# A nanobody on the edge strand of a DUF5678 domain: sixteen variants

An arginine marks this site. It stands at the end of a target strand, its long, positively charged side chain within reach of the binder's longest loop. The target is a DUF5678 domain-containing protein from Planctomycetota, and the binder is a nanobody, a single antibody domain of 119 residues. Every structure and every outcome below is computed, resting on a model's own judgement of the interface, and nothing has been measured.

Target sequence: MRKPDVTIRGTRHASAQEAIAQVSVSRDNHAIVVGGTYLSVAKAEAERLEASGIPFAYLCVRDGRIVTVPVHD

Starting nanobody: QVQLQESGGGLVQAGGSLRLSCAASGISVSNRNMAWYRQTPGKQRERIAIILSGGITNYVDSVKGRFTISRDDAKNTMYLQMNSLIPEDTAVYYCNLLAATPTELRIFWGRGTQVTVSS

Numbering runs sequentially along each chain, so it does not follow antibody conventions. The arginine is target Arg12. Before it lies a strand, Val6 to Arg9, that the binder's CDR3 follows closely: binder Ile107, Leu105, Thr103 and Pro102 pair backbone to backbone with target Val6, Ile8, Gly10 and Arg12. Binder Leu105 also reaches a nonpolar patch formed by target Val34, Thr37 and Leu39. Around this core lie the target's Gly35–Gly36 turn, its N-terminal residues Met1 to Asp5, and Ile54 and Pro55. Each variant below is compared with the parent, the best design so far.

1. The first variant carries two CDR3 substitutions, L98K and F108W. In the parent, binder Leu98 lies against target Gly35, and binder Phe108 rests on target Asp5. My guess is that L98K with F108W weakens binding, so the starting design remains the parent. Lys98 now lies against target Val34 and Gly35, while the Trp108 side chain hydrogen-bonds to the backbone of target Lys3 and covers Pro4. Binder Glu104 even gains a salt bridge with target Arg9. The new contacts do not account for the loss; a possible reason is that Lys98 brings a charge to a spot that offers it no partner.

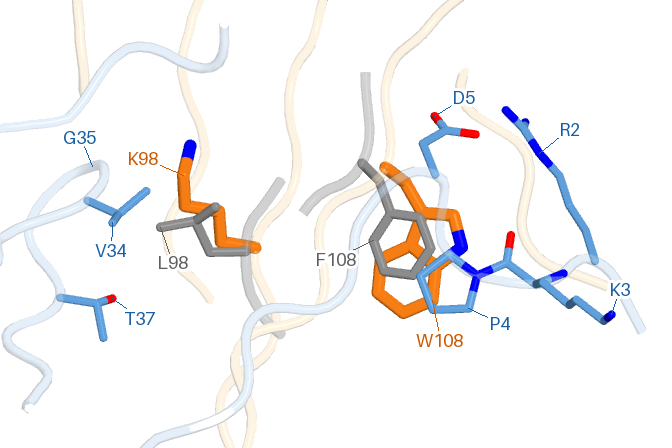
Close-up of L98K and F108W near target Lys3, Pro4, Val34 and Gly35, with the old side chains in gray, the new ones in orange and the target's residues in blue. Each close-up shows one of several predicted models, with close polar atoms joined by dashes; the text follows the consensus of the predictions, so the two can differ.

2. This variant combines A100S and I107V, both in CDR3. Binder Ala100 sits against target Arg12; binder Ile107 pairs with the backbone of target Val6 and covers Ile54. Under A100S and I107V, the interface with the target is predicted to become stronger, and both substitutions enter the new parent. Ser100 hydrogen-bonds to Arg12 through its backbone and also through its side chain, while Val107 keeps both of its predecessor's contacts. The serine hydroxyl plausibly helps by giving the arginine a polar partner that alanine lacks, although the pair was not separated.

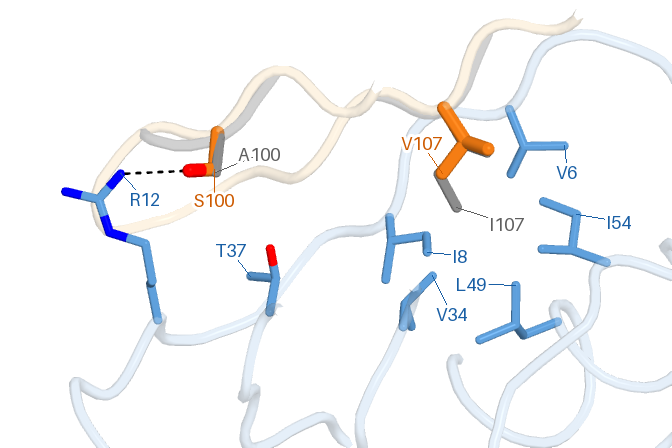
Close-up of A100S and I107V near target Val6, Arg12 and Ile54.

3. The substitution here is N31G, in CDR1. Binder Asn31 has no steady contact with the target. In the N31G variant, the binder's hold on the target is predicted to be weaker, and the parent stands. Gly31 touches nothing either, but elsewhere binder Asn33 loses its hydrogen bond to target Thr37, and Leu105 loses its contact with Ile8. Glycine allows a more flexible backbone, so a less settled CDR1 is one possible cause.

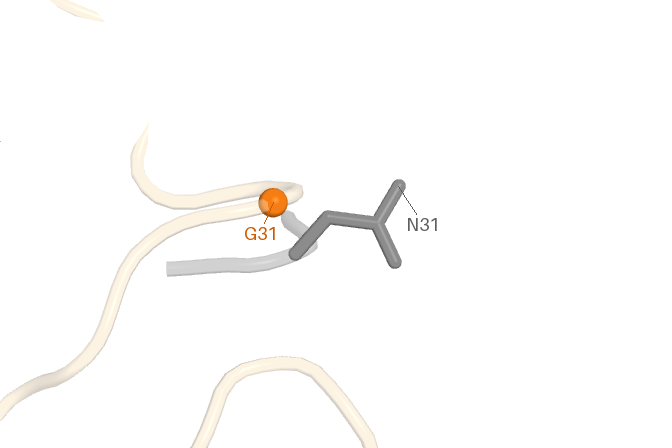
Close-up of N31G, where no target residue is close enough to be drawn.

4. Two neighbouring CDR3 positions change together: T101E and T103Y. Binder Thr101 only grazes target Arg12, while Thr103 pairs through its backbone with target Gly10. Model output for T101E with T103Y: predicted binding to the target about the same as before, so the parent is kept. Tyr103 preserves the backbone pairing and adds a contact with target Thr11. Glu101 still only grazes Arg12. Losses elsewhere, including the Asn33 hydrogen bond to target Thr37, may offset what the larger tyrosine gains.

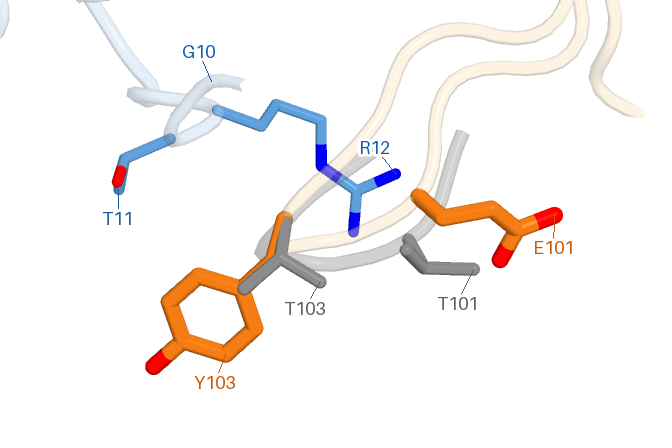
Close-up of T101E and T103Y near target Gly10, Thr11 and Arg12.

5. The next variant makes S100G and T101S. Binder Ser100 holds target Arg12 with both backbone and side-chain hydrogen bonds, and Thr101 grazes the same arginine. My guess is that S100G with T101S weakens binding, and the parent is unchanged. Gly100 retains the backbone hydrogen bond but has no side chain to make the other; Ser101 grazes Arg12 much as threonine did. The missing hydroxyl at position 100 is a likely contributor, though the paired change at 101 leaves some doubt.

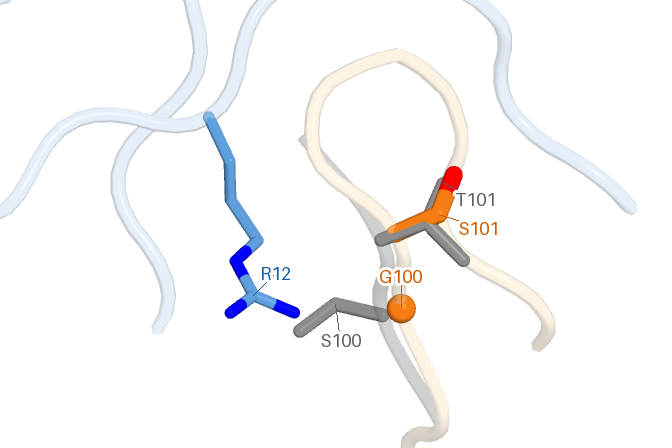
Close-up of S100G and T101S near target Arg12.

6. L98K returns, now alongside P102V. In this parent, binder Leu98 lies against target Val34 and Gly35, and Pro102 pairs through its backbone with Arg12. Under L98K and P102V, the interface with the target is predicted to become much weaker, and neither substitution is kept. The model does not settle on a reliable placement for the binder, so there are no new contacts to interpret and no way to divide the blame.

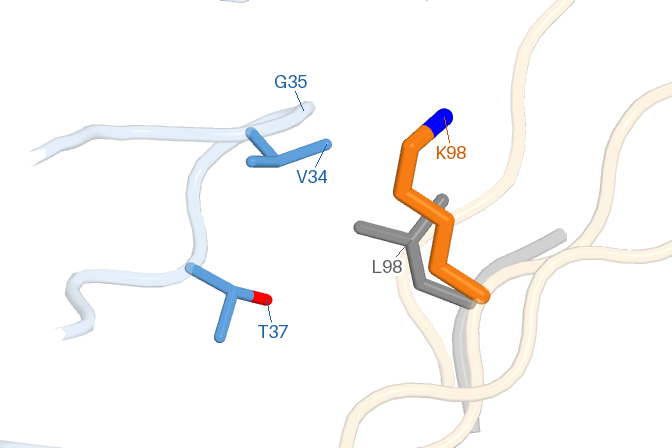
Close-up of L98K near target Val34, Gly35 and Thr37.

7. P102V is now paired with F108S. Binder Pro102 pairs with the backbone of target Arg12, and Phe108 covers target Asp5. In the P102V and F108S variant, the binder's hold on the target is predicted to be far weaker, so the parent remains. Val102 keeps the backbone pairing, and Ser108 makes a hydrogen bond to Asp5, yet binder Leu105 loses its contact with target Ile8. The small serine gives up the aromatic surface of phenylalanine, which may contribute, but the change at 102 cannot be excluded.

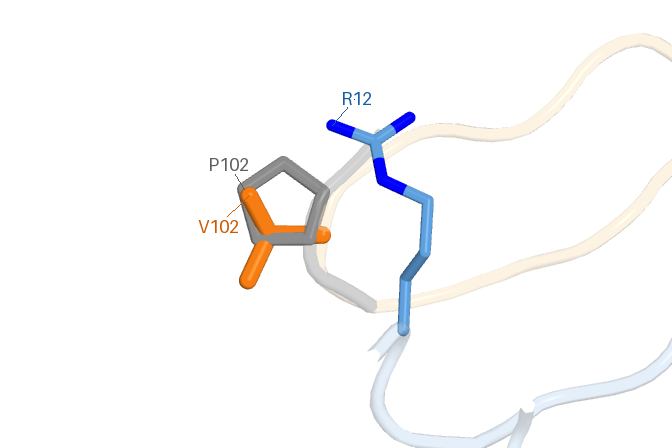
Close-up of P102V near target Arg12.

8. Here P102Y stands alone. Binder Pro102 again starts with its backbone pairing to target Arg12. Model output for P102Y: severely impaired binding to the target, as a prediction, and the parent is retained. Tyr102 keeps that pairing and adds a contact with target Thr11, while binder Leu105 loses Ile8 and Trp109 loses Pro55. Since the local pairing survives, the loss may come from giving up proline's rigid ring, which restrains the backbone in a way tyrosine cannot.

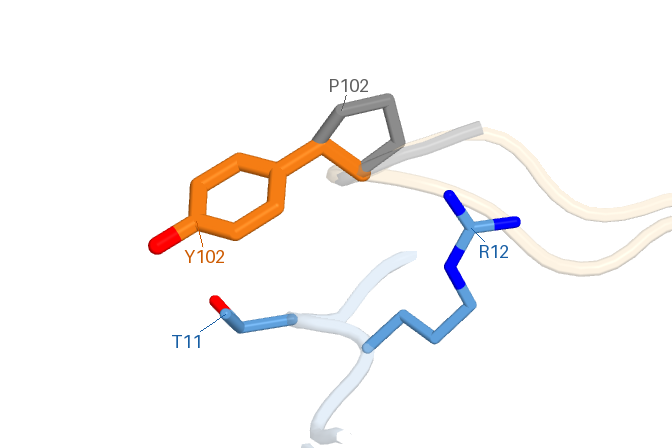
Close-up of P102Y near target Thr11 and Arg12.

9. The single substitution S100D puts a negative charge beside target Arg12, where binder Ser100 makes its backbone and side-chain hydrogen bonds. My guess is that S100D weakens binding greatly, and serine stays in the parent. Asp100 does form a salt bridge with Arg12, keeps the backbone hydrogen bond and touches Thr37. Meanwhile, binder Leu105 loses its contacts with target Ile8 and Thr37. Perhaps the cost of drawing a charged side chain out of water exceeds what the salt bridge returns.

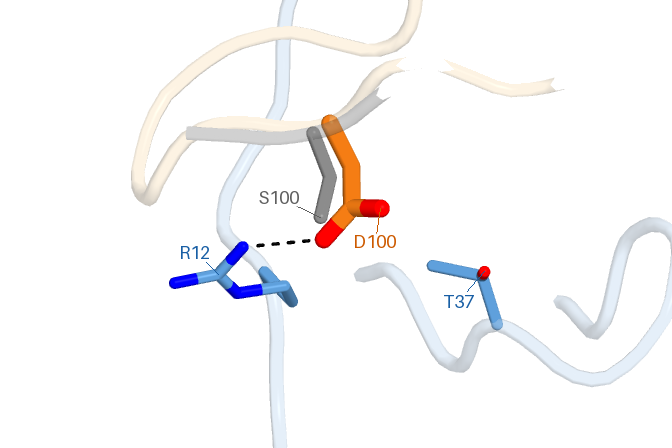
Close-up of S100D near target Arg12 and Thr37.

10. S100Y tests a large aromatic side chain at the same place, replacing the serine that hydrogen-bonds to target Arg12. Under S100Y, the interface with the target is predicted to become weaker, and the parent is unaltered. Tyr100 lies across Arg12, Thr37 and Leu39, and its side chain hydrogen-bonds to the backbone of Val34, but both of serine's hydrogen bonds to Arg12 are gone. Binder Leu105 also loses target Ile8 and Thr37. Tyrosine's bulk probably crowds this part of the interface.

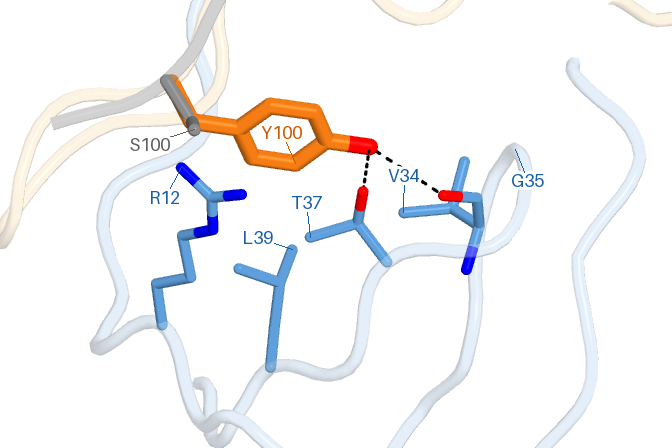
Close-up of S100Y near target Arg12, Val34, Thr37 and Leu39.

11. T101D places an acid at a position where binder Thr101 only grazes target Arg12. In the T101D variant, the binder's hold on the target is predicted to be weaker, so threonine remains in the parent. Asp101 grazes Arg12 just as lightly, and no salt bridge appears. Binder Leu105 loses Ile8 and Thr37, and Gln44 loses His72. The contacts at position 101 do not explain the result, and charge alone is a poor answer, because Glu101 was tolerated alongside Tyr103.

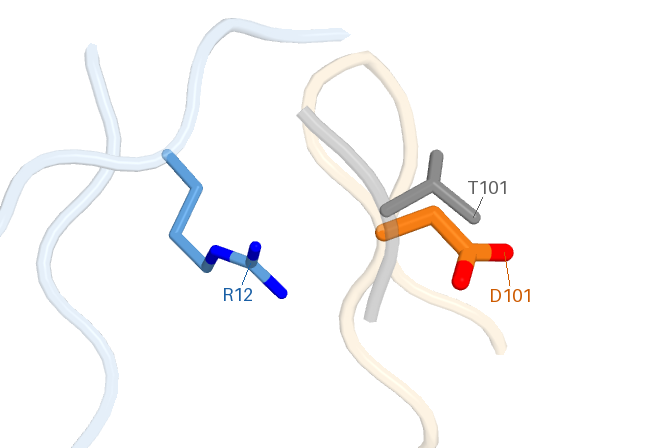
Close-up of T101D near target Arg12.

12. This variant joins L52T in CDR2 to T103I in CDR3. Binder Leu52 grazes target Gly35 and Gly36; Thr103 pairs through its backbone with Gly10. Model output for L52T with T103I: impaired binding to the target, as a prediction, and the parent carries on. Thr52 has no steady contact, while Ile103 keeps its pairing with Gly10. Binder Leu105 loses Ile8, and Trp109 loses Pro55. Threonine's smaller nonpolar surface at position 52 may matter, but the two changes are not separated.

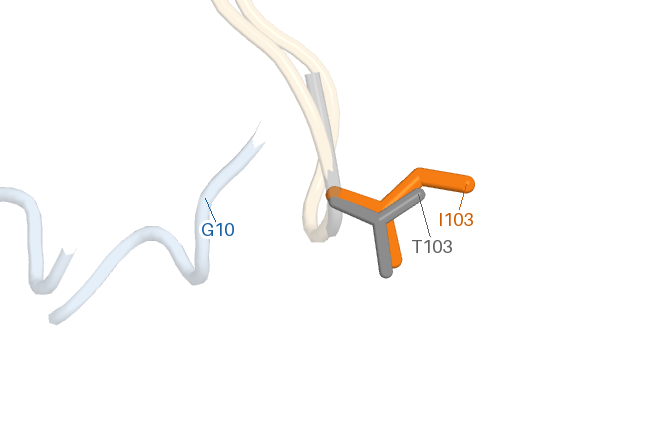
Close-up of T103I near target Gly10.

13. I50V in CDR2 is joined by F108Y in CDR3. Binder Ile50 lies against target Gly35, and Phe108 against Asp5. My guess is that I50V with F108Y leaves binding about unchanged, and the parent is not replaced. Val50 loses its steady contact, although binder Asn33 now covers Gly35; Tyr108 moves its contact to target Pro4. Tyrosine preserves an aromatic ring at position 108, which may help explain why the combination is tolerated.

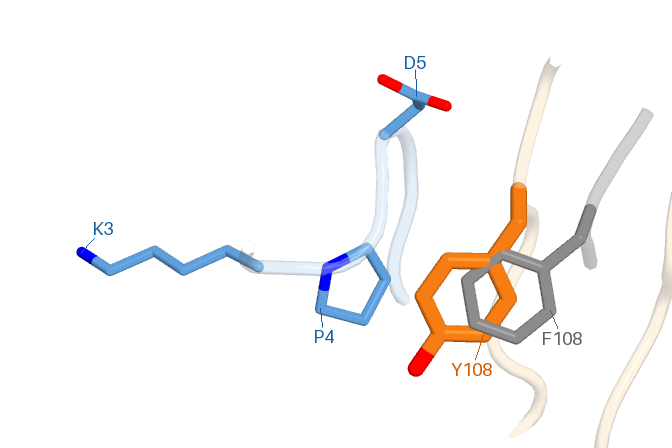
Close-up of F108Y near target Lys3, Pro4 and Asp5.

14. L98N replaces the binder leucine that lies against target Val34 and Gly35. Under L98N, the interface with the target is predicted to become stronger, and Asn98 joins the parent. The new side chain only grazes those two residues. Elsewhere, binder Val107 gains a contact with Val6, and the Trp109 backbone hydrogen-bonds to Arg2. The thinner local contact does not explain the gain; possibly a neutral polar side chain is better suited than leucine to a spot that remains partly exposed to water.

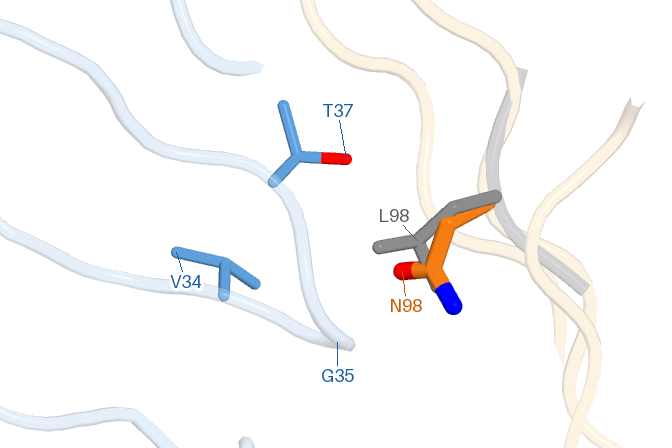
Close-up of L98N near target Val34, Gly35 and Thr37.

15. L52T reappears with P102T. Binder Leu52 grazes target Gly36, and Pro102 pairs through its backbone with Arg12. In the L52T and P102T variant, the binder's hold on the target is predicted to be far weaker, and the parent keeps both original residues. No trustworthy placement emerges, so the new contacts cannot be read. Threonine lacks proline's restraining ring, a plausible factor, but L52T may share the responsibility.

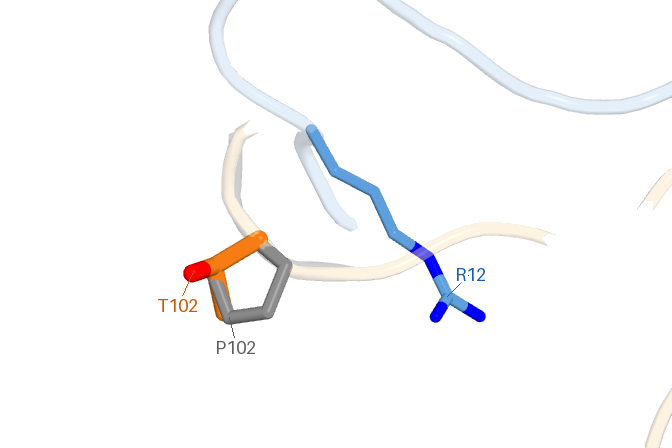
Close-up of P102T near target Arg12.

16. Two adjacent CDR2 substitutions, I56T and T57I, exchange the side chains of binder Ile56 and Thr57, neither of which has a steady contact with the target. Model output for I56T with T57I: improved binding to the target, as a prediction, and both changes are carried forward. Thr56 and Ile57 still make no steady contact. The one gain is at binder Pro102, which now also lies against target Arg12. That hardly explains the improvement, and the two substitutions cannot be credited separately.

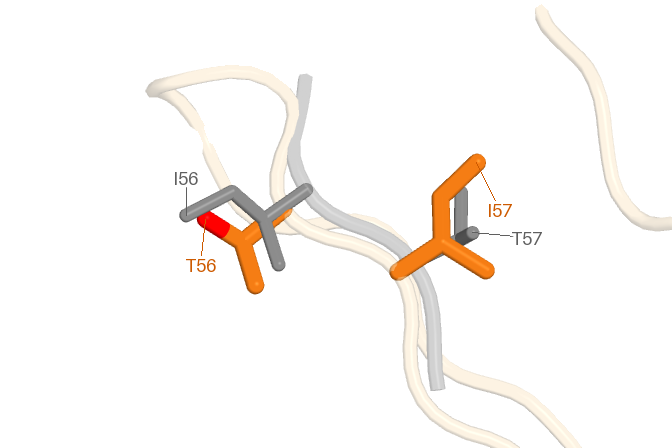
Close-up of I56T and T57I, where no target residue is close enough to be drawn.

The sixteenth variant is the overall best, predicted to bind far better than the starting design. It carries A100S, I107V, L98N, I56T and T57I.

Final nanobody: QVQLQESGGGLVQAGGSLRLSCAASGISVSNRNMAWYRQTPGKQRERIAIILSGGTINYVDSVKGRFTISRDDAKNTMYLQMNSLIPEDTAVYYCNLNASTPTELRVFWGRGTQVTVSS

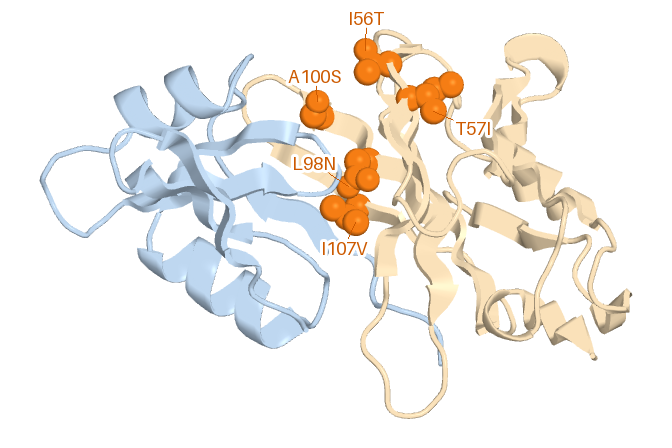
The whole final complex, with the target in pale blue, the binder in pale orange and the side chains that differ from the start as orange spheres.

What this target wants, as far as the predictions show, is a CDR3 that follows the strand from Val6 to Arg12 without disturbance. Binder position 102 is the most demanding: the predictions favor proline, and valine, tyrosine and threonine all accompany large losses, with tyrosine the only one tested alone. At position 100, facing target Arg12, they favor a small, neutral side chain that can hydrogen-bond. Serine fits, whereas aspartate and tyrosine each do worse alone despite making new contacts.

Position 98 favors neutral, polar asparagine over leucine; lysine appears only in losing pairs. Position 108 seems to suit an aromatic ring, but every test there came with a second change, and tryptophan's pair lost. Position 103 works mainly through its backbone, so its side chain may have some freedom. Valine at 107 keeps the contacts with target Val6 and Ile54, though its own benefit is unproven. Leu105 and Trp109, never varied, supply much of the nonpolar contact: leucine at Ile8, Val34, Thr37 and Leu39, tryptophan at Lys3 and Pro55.

Away from the main contacts, the predictions favor keeping Asn31 over glycine and Thr101 over aspartate, and pairing Thr56 with Ile57. The main things to avoid are replacing Pro102, placing charge or bulk at position 100, and assuming that an added contact means stronger binding. Asp100 gains a salt bridge and is still predicted to bind far less well.